The target was a bacterial DUF4160 domain-containing protein.

Target sequence: MPKISEFFGIRIFMYWNDHNPPHFHAEYNDLKALISIQDGVVIEGMLPNRQLKLVLAWCEIHKSELMENWLIAEQHGEIHKIKPLQ

Starting minibinder sequence: NLREEMRALMSAISLIIRIVSLIRRIFREAEEEKEEKGHHHEDAEDEEADNREIAAIIVRDASNRLRENFSPLSSSITSSLISLLHLLAAHA

The predicted pose of the binder on its target:
Amino acid sequence: MPKISEFFGIRIFMYWNDHNPPHFHAEYNDLKALISIQDGVVIEGMLPNRQLKLVLAWCEIHKSELMENWLIAEQHGEIHKIKPLQ
Amino acid sequence: NLREEMRALMSAISLIIRIVSLIRRIFREAEEEKEEKGHHHEDAEDEEADNREIAAIIVRDASNRLRENFSPLSSSITSSLISLLHLLAAHA
Repeated sequence: MPKISEFFGIRIFMYWNDHNPPHFHAEYNDLKALISIQDGVVIEGMLPNRQLKLVLAWCEIHKSELMENWLIAEQHGEIHKIKPLQ
Repeated sequence: NLREEMRALMSAISLIIRIVSLIRRIFREAEEEKEEKGHHHEDAEDEEADNREIAAIIVRDASNRLRENFSPLSSSITSSLISLLHLLAAHA
């Protein structure tokens, strides 16, 4: 399971050849959510409001890098780590 | 070269616009939720304080990216862009 970033106790993962739309997984404690990269919304699951706002902000800042990783992941390539929110 | 500087400048301005828009959305959505749910006064103050902290984190992160990731730009232009980001975010 490739972790691509981690910040404020939130772990961010992206999987190879996953289903559309382009998304990543965010985990905080026992909670998990799928985040649409281009829409910046929760597709499935949930996070507490504070962590969700941080994830959505990070997503917006790194949207291009996330989309690049998604395209690489579709080809089972090496997904790059993305700088955490600091 | 001039073309690389212009691309970097346009990208930096685009980043600032996106960050300010995001901050405005966070506070707008919090205000709409407060109106719909009739939040208790103390709960509204806690959420606003959280949102201000989140906005500060976002601005700090964007400022660091402007310093680090836009190398064609001079440091004086970068400093001006960071000042603009802070100004616009303070009024978001």

All structures and binding effects described here were predicted by a model, and experiments might show something different.

The first mutant, N51Y in the binder's second helix, had weaker predicted binding than the starting design. The asparagine had hydrogen-bonded to target K53, whereas the tyrosine only lay against it. That lysine also changed salt-bridge partners, leaving binder E47 for E29. A bulky ring was probably a poor substitute for a small amide that could bond to the lysine, and N51 stayed.

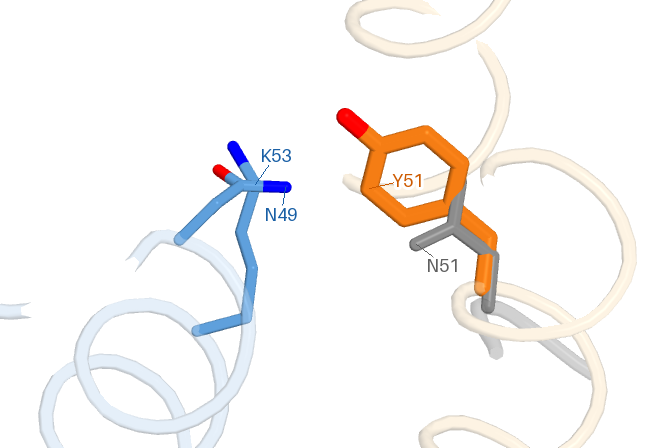
N51Y is shown with the old side chain in gray, the new one in orange, and target N49 and K53 in blue. These views use one predicted model apiece and draw its polar contacts as dashes; the text goes by what most predictions agree on, which may be fewer bonds.

Further along the same helix, R65Y made predicted binding much stronger than in the starting design. The arginine had rested against target I61, with a hydrogen bond to H62 and a salt bridge to E65. The tyrosine engaged the same three target residues differently, lying against both I61 and H62 and hydrogen-bonding to E65. Elsewhere, binder L22 gained contact with target L56 and binder D61 with target I61, while binder R18 came near the like charge of target K63 and binder E47 lost its salt bridge to target K53. The ring may have covered this patch of helix better while still offering a polar tip, although the shifts elsewhere could have contributed. This became the best design so far.

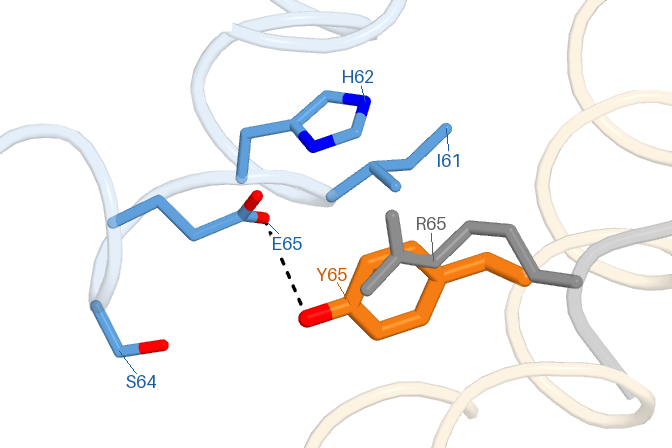
R65Y is shown beside target I61, H62, S64 and E65.

With Y65 in place, R18V in the first helix gave much weaker predicted binding. The arginine had lain along target E60, forming a salt bridge with its carboxylate and a hydrogen bond with its backbone. Valine still touched E60 but could make neither bond. The hydrogen bonds from binder D61 to target Q86 and from binder Y65 to target E65 also disappeared, as did the contact between binder L22 and target L56. Leaving an acidic group without a polar partner was a likely cost, and the change was dropped.

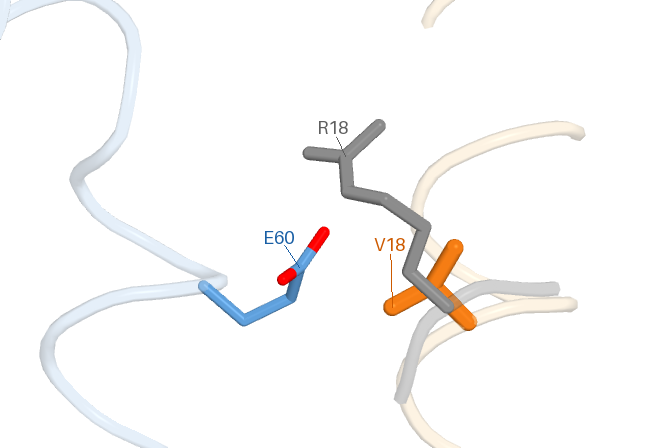
R18V is shown next to target E60.

Predicted binding was also much weaker for I54T, in the second helix, than for the best design so far. The isoleucine had fitted against target R50, K53 and L54, and the threonine reached only L54. Binder R18 also lost its hydrogen bond to the backbone of target E60, and binder L22 lost touch with target L56. Arginine and lysine have long hydrocarbon stems, which together with a leucine can form a fairly greasy surface. Threonine was presumably too small and too polar to cover it, so I54 was retained.

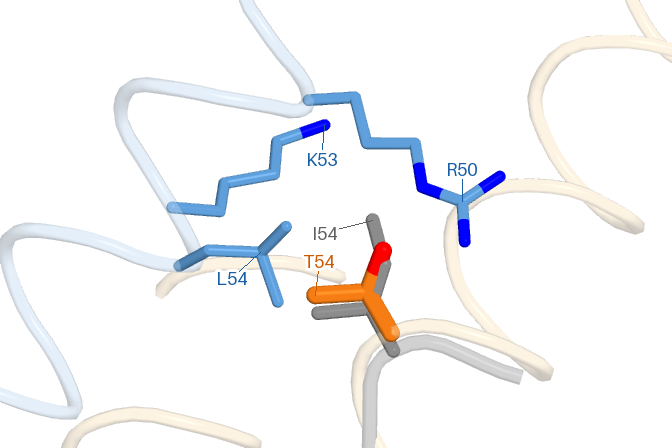
I54T is shown among target R50, K53 and L54.

E68P, late in the second helix, weakened predicted binding. The glutamate had formed a salt bridge with K83 in a target loop, and the proline made no lasting contact with the target. Proline also lacks the backbone amide hydrogen that a helix uses, so the cost could have come from the missing charge pair, from local strain, or from both. The design kept E68.

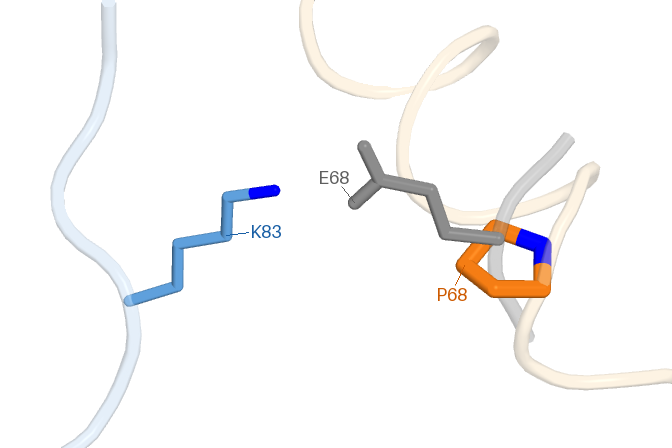
E68P is shown with target K83.

R60Q, also in the second helix, left predicted binding about the same. The arginine had donated a hydrogen bond to the backbone of target Q86, a residue that the shorter glutamine merely grazed. That bond apparently added little, and the best design so far stayed as it was.

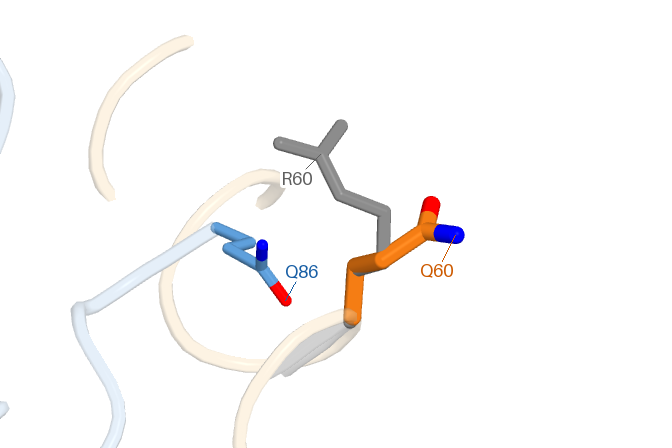
R60Q is shown near target Q86.

At the neighboring binder position, D61N strengthened predicted binding. The aspartate had touched target I61 and L85 and hydrogen-bonded to the backbone of Q86. The asparagine kept the L85 contact and the backbone bond but no longer touched I61, and binder I57 lost its own contact with target L85. The contacts alone therefore did not explain the gain. One possibility is that a neutral amide was easier than a carboxylate to shield from water beside a leucine and the target's backbone. The mutant, carrying both N61 and Y65, became the best design so far.

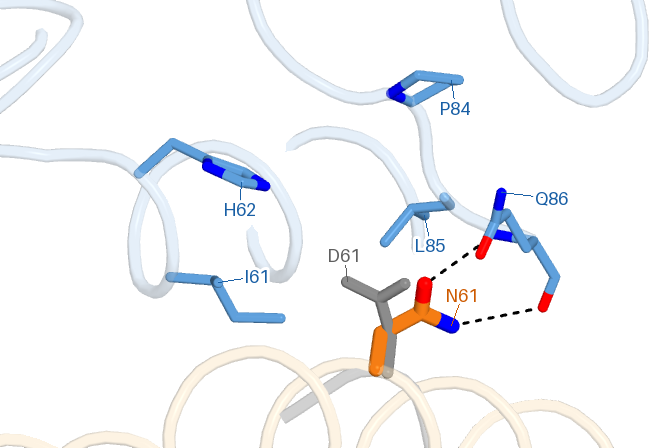
D61N is shown with target I61, H62, P84, L85 and Q86.

The reversal Y65R made no appreciable difference to predicted binding in this new background. The tyrosine's contacts with target I61 and H62 and its hydrogen bond to target E65 gave way to an arginine that lay against I61, bonded to its backbone and formed a salt bridge with E65. Given the large effect of the forward change, tyrosine's advantage seemed to depend on context. With N61 one helical turn away in place of an aspartate, the arginine may have been free to adopt a more useful position. Y65 was carried forward.

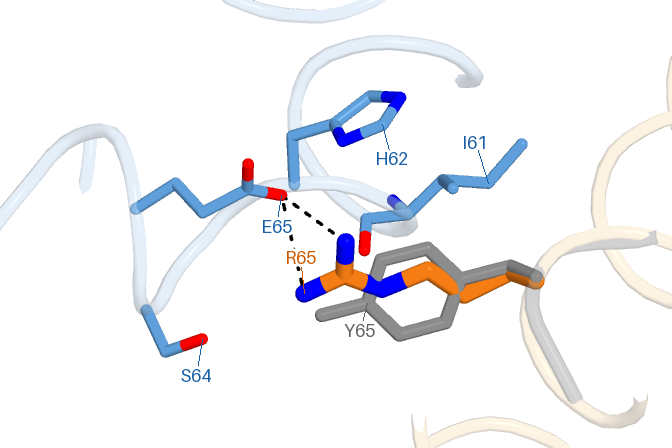
Y65R is shown beside target I61, H62, S64 and E65.

In the third helix, S79R left predicted binding essentially unchanged. Neither the serine nor the much longer arginine held a contact with the target, so the added charge had no evident partner there. The change was not kept.

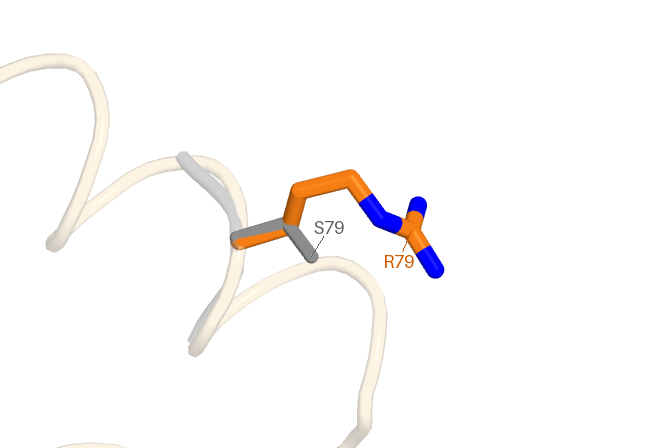
S79R is shown with no target residue close enough to be drawn.

The R24K mutant, in the first helix, was predicted to bind about as well as the best design so far. It exchanged one positive side chain for another at a position where neither engaged the target, and R24 remained.

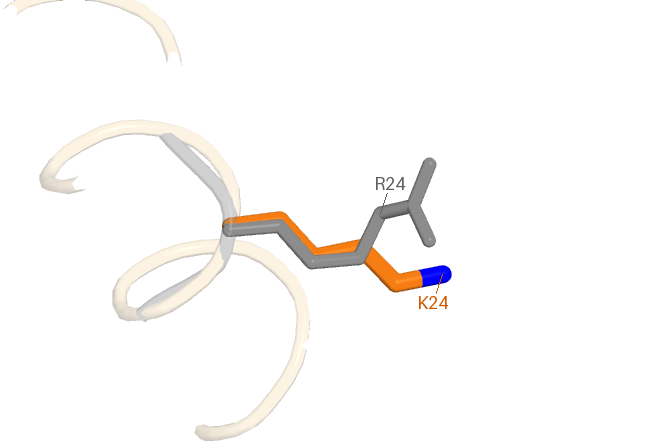
R24K is shown in close-up, with no target residue in range.

I13L, earlier in that helix, likewise had little effect on predicted binding. Both isomers stayed out of regular contact with the target, and the binder seemed to tolerate the different branching. The isoleucine was left in place.

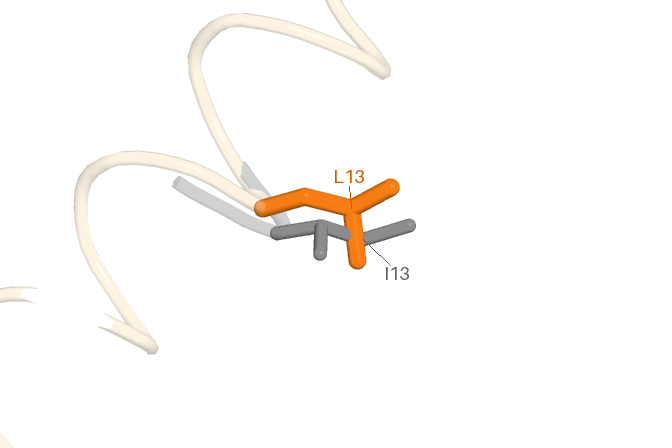
I13L is shown without any target residue near enough to appear.

Predicted binding held steady with D50E in the second helix. The aspartate had only brushed target R50, while the glutamate, one methylene longer, lay against it and formed a salt bridge. The new pair brought no clear benefit, perhaps because water competes well for such charges and ordering two flexible side chains has a cost. The design stayed with D50.

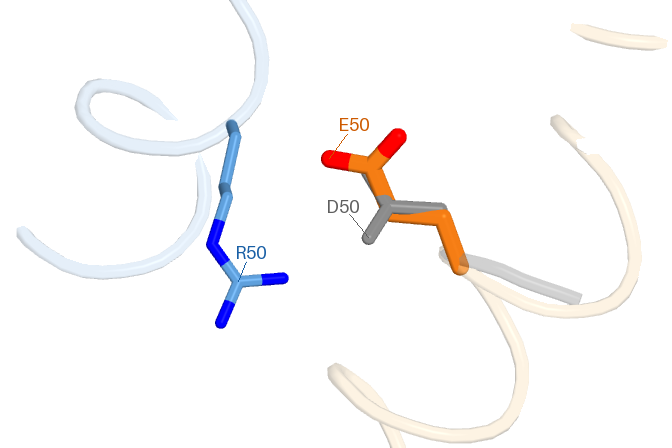
D50E is shown next to target R50.

T78V, in the third helix, produced no real shift in predicted binding. Valine put a methyl group in place of the threonine hydroxyl and kept a similar shape, and neither residue had a persistent target contact. It was not adopted.

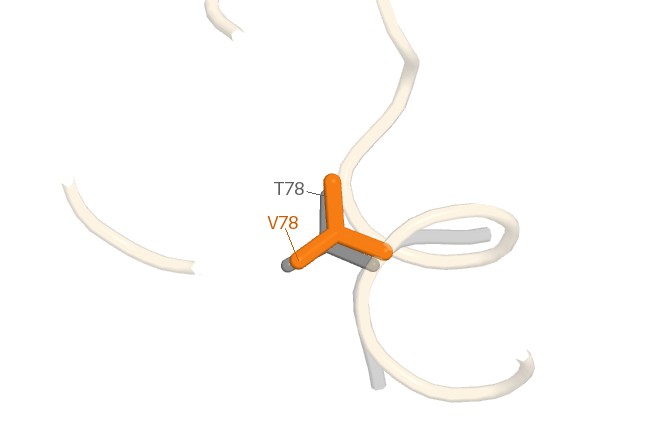
T78V is shown with no target residue within drawing distance.

Reversing a charge early in the first helix with E5R left predicted binding much as it was. The position did not engage the target as either glutamate or arginine, which probably explained its indifference to charge. E5 was kept.

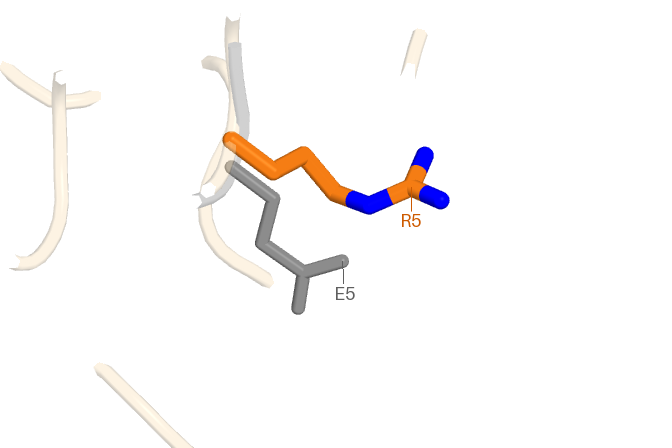
E5R is shown in close-up, with the target too distant to be drawn.

With E53Y in the second helix, predicted binding was again comparable to that of the best design so far. The glutamate's salt bridge to target R50 was replaced by a tyrosine resting against the same arginine. Either the ring made up for the lost charge pair or neither interaction counted for much, and the latter would agree with the neutral result of D50E. The glutamate stayed.

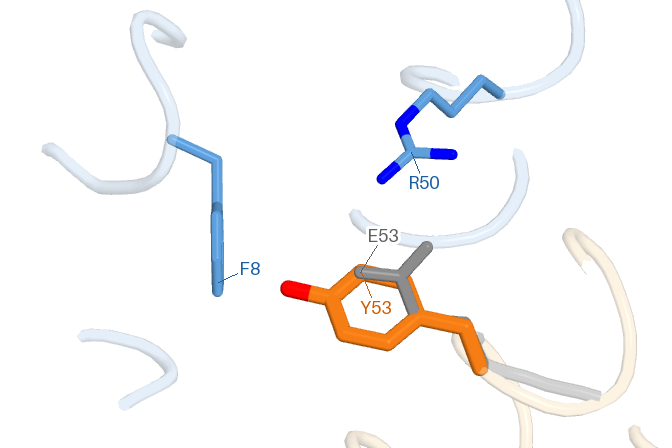
E53Y is shown with target F8 and R50.

R60E neither strengthened nor weakened predicted binding to any clear degree. The arginine's hydrogen bond to the backbone of target Q86 was lost, and the glutamate found no stable contact of its own. Together with R60Q, this suggested that the position could be positive, neutral or negative at little cost. R60 remained in the design.

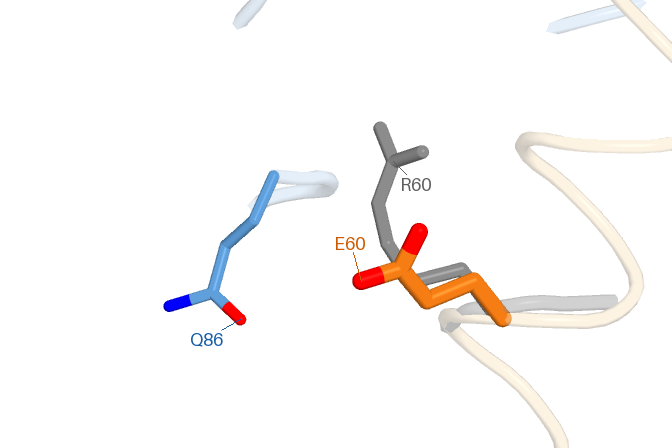
R60E is shown near target Q86.

E47I, in the second helix, was also neutral for predicted binding and was set aside. By this stage the glutamate made only glancing contact with target K53, and the isoleucine made none that lasted. The original salt bridge had already vanished in the much improved R65Y mutant, so it was probably never an important anchor.

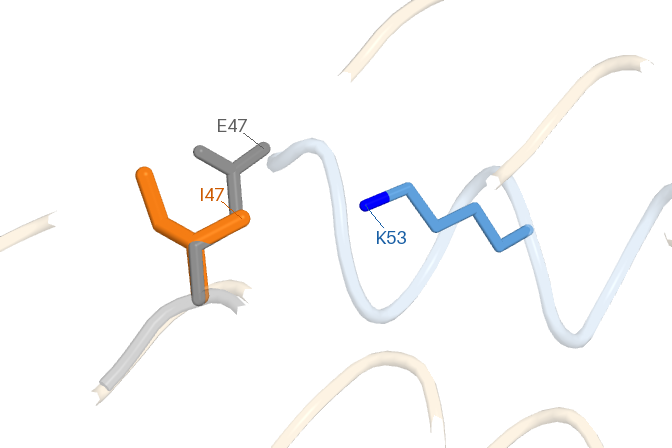
E47I is shown with target K53.

Back in the first helix, R18N gave about the same predicted binding as the best design so far. The arginine had formed a salt bridge with target E60 while sitting near the positive charge of target K63. The asparagine stayed against E60 and hydrogen-bonded to it, and binder L15 gained a contact with that glutamate too. Set beside the large loss with valine, this suggested that E60 needed a polar partner but not necessarily a charged one, though valine had been tested before D61N was introduced. R18 was retained.

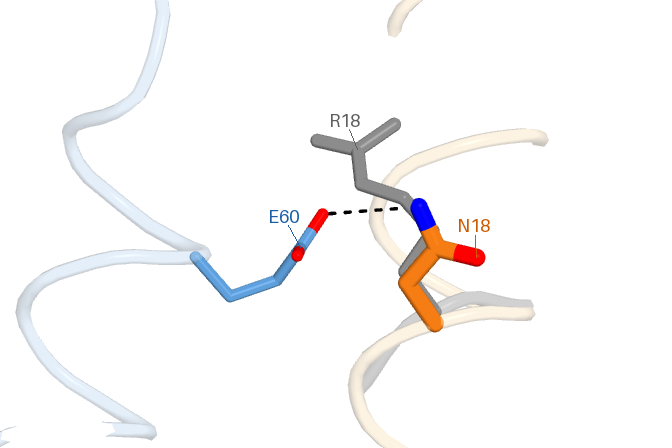
R18N is shown next to target E60.

The best design overall carried R65Y and D61N. Its predicted binding was much stronger than that of the starting design, and its interface was modelled with confidence.

Final sequence: NLREEMRALMSAISLIIRIVSLIRRIFREAEEEKEEKGHHHEDAEDEEADNREIAAIIVRNASNYLRENFSPLSSSITSSLISLLHLLAAHA

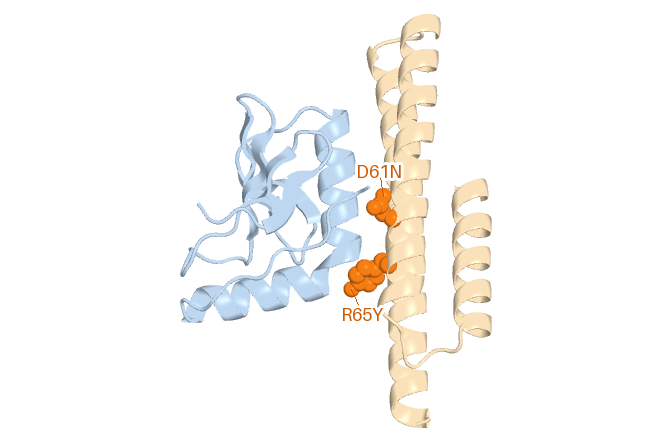
The whole final complex is shown with the target in pale blue, the binder in pale orange, and the changed side chains N61 and Y65 as orange spheres.

Taken together, the predictions favored a binder that laid hydrophobic side chains along the target's helical surface from R50 to I61, with polar partners around them. Binder position 54 called for a substantial nonpolar residue such as isoleucine against target R50 and K53. The rest of that surface was modelled but never varied: binder L22 and I58 met target A57, binder I26 met target K53, binder I57 met target F8 and L54, and binder A62 met target I61.

Among the binder's polar positions, the predictions favored arginine or asparagine at 18 to bond with target E60, asparagine at 51 for target K53, and a neutral amide over an acid at 61, beside target L85 and Q86. Tyrosine at 65 suited target I61, H62 and E65, although arginine did about as well once N61 was present, and glutamate at 68 paired with target K83. The things to avoid were a small polar residue at 54, a short nonpolar one at 18, a bulky ring at 51 and proline at 68. Adjusting the peripheral charges at binder positions 47, 50, 53 and 60, or changing residues away from the interface, offered no predicted gain.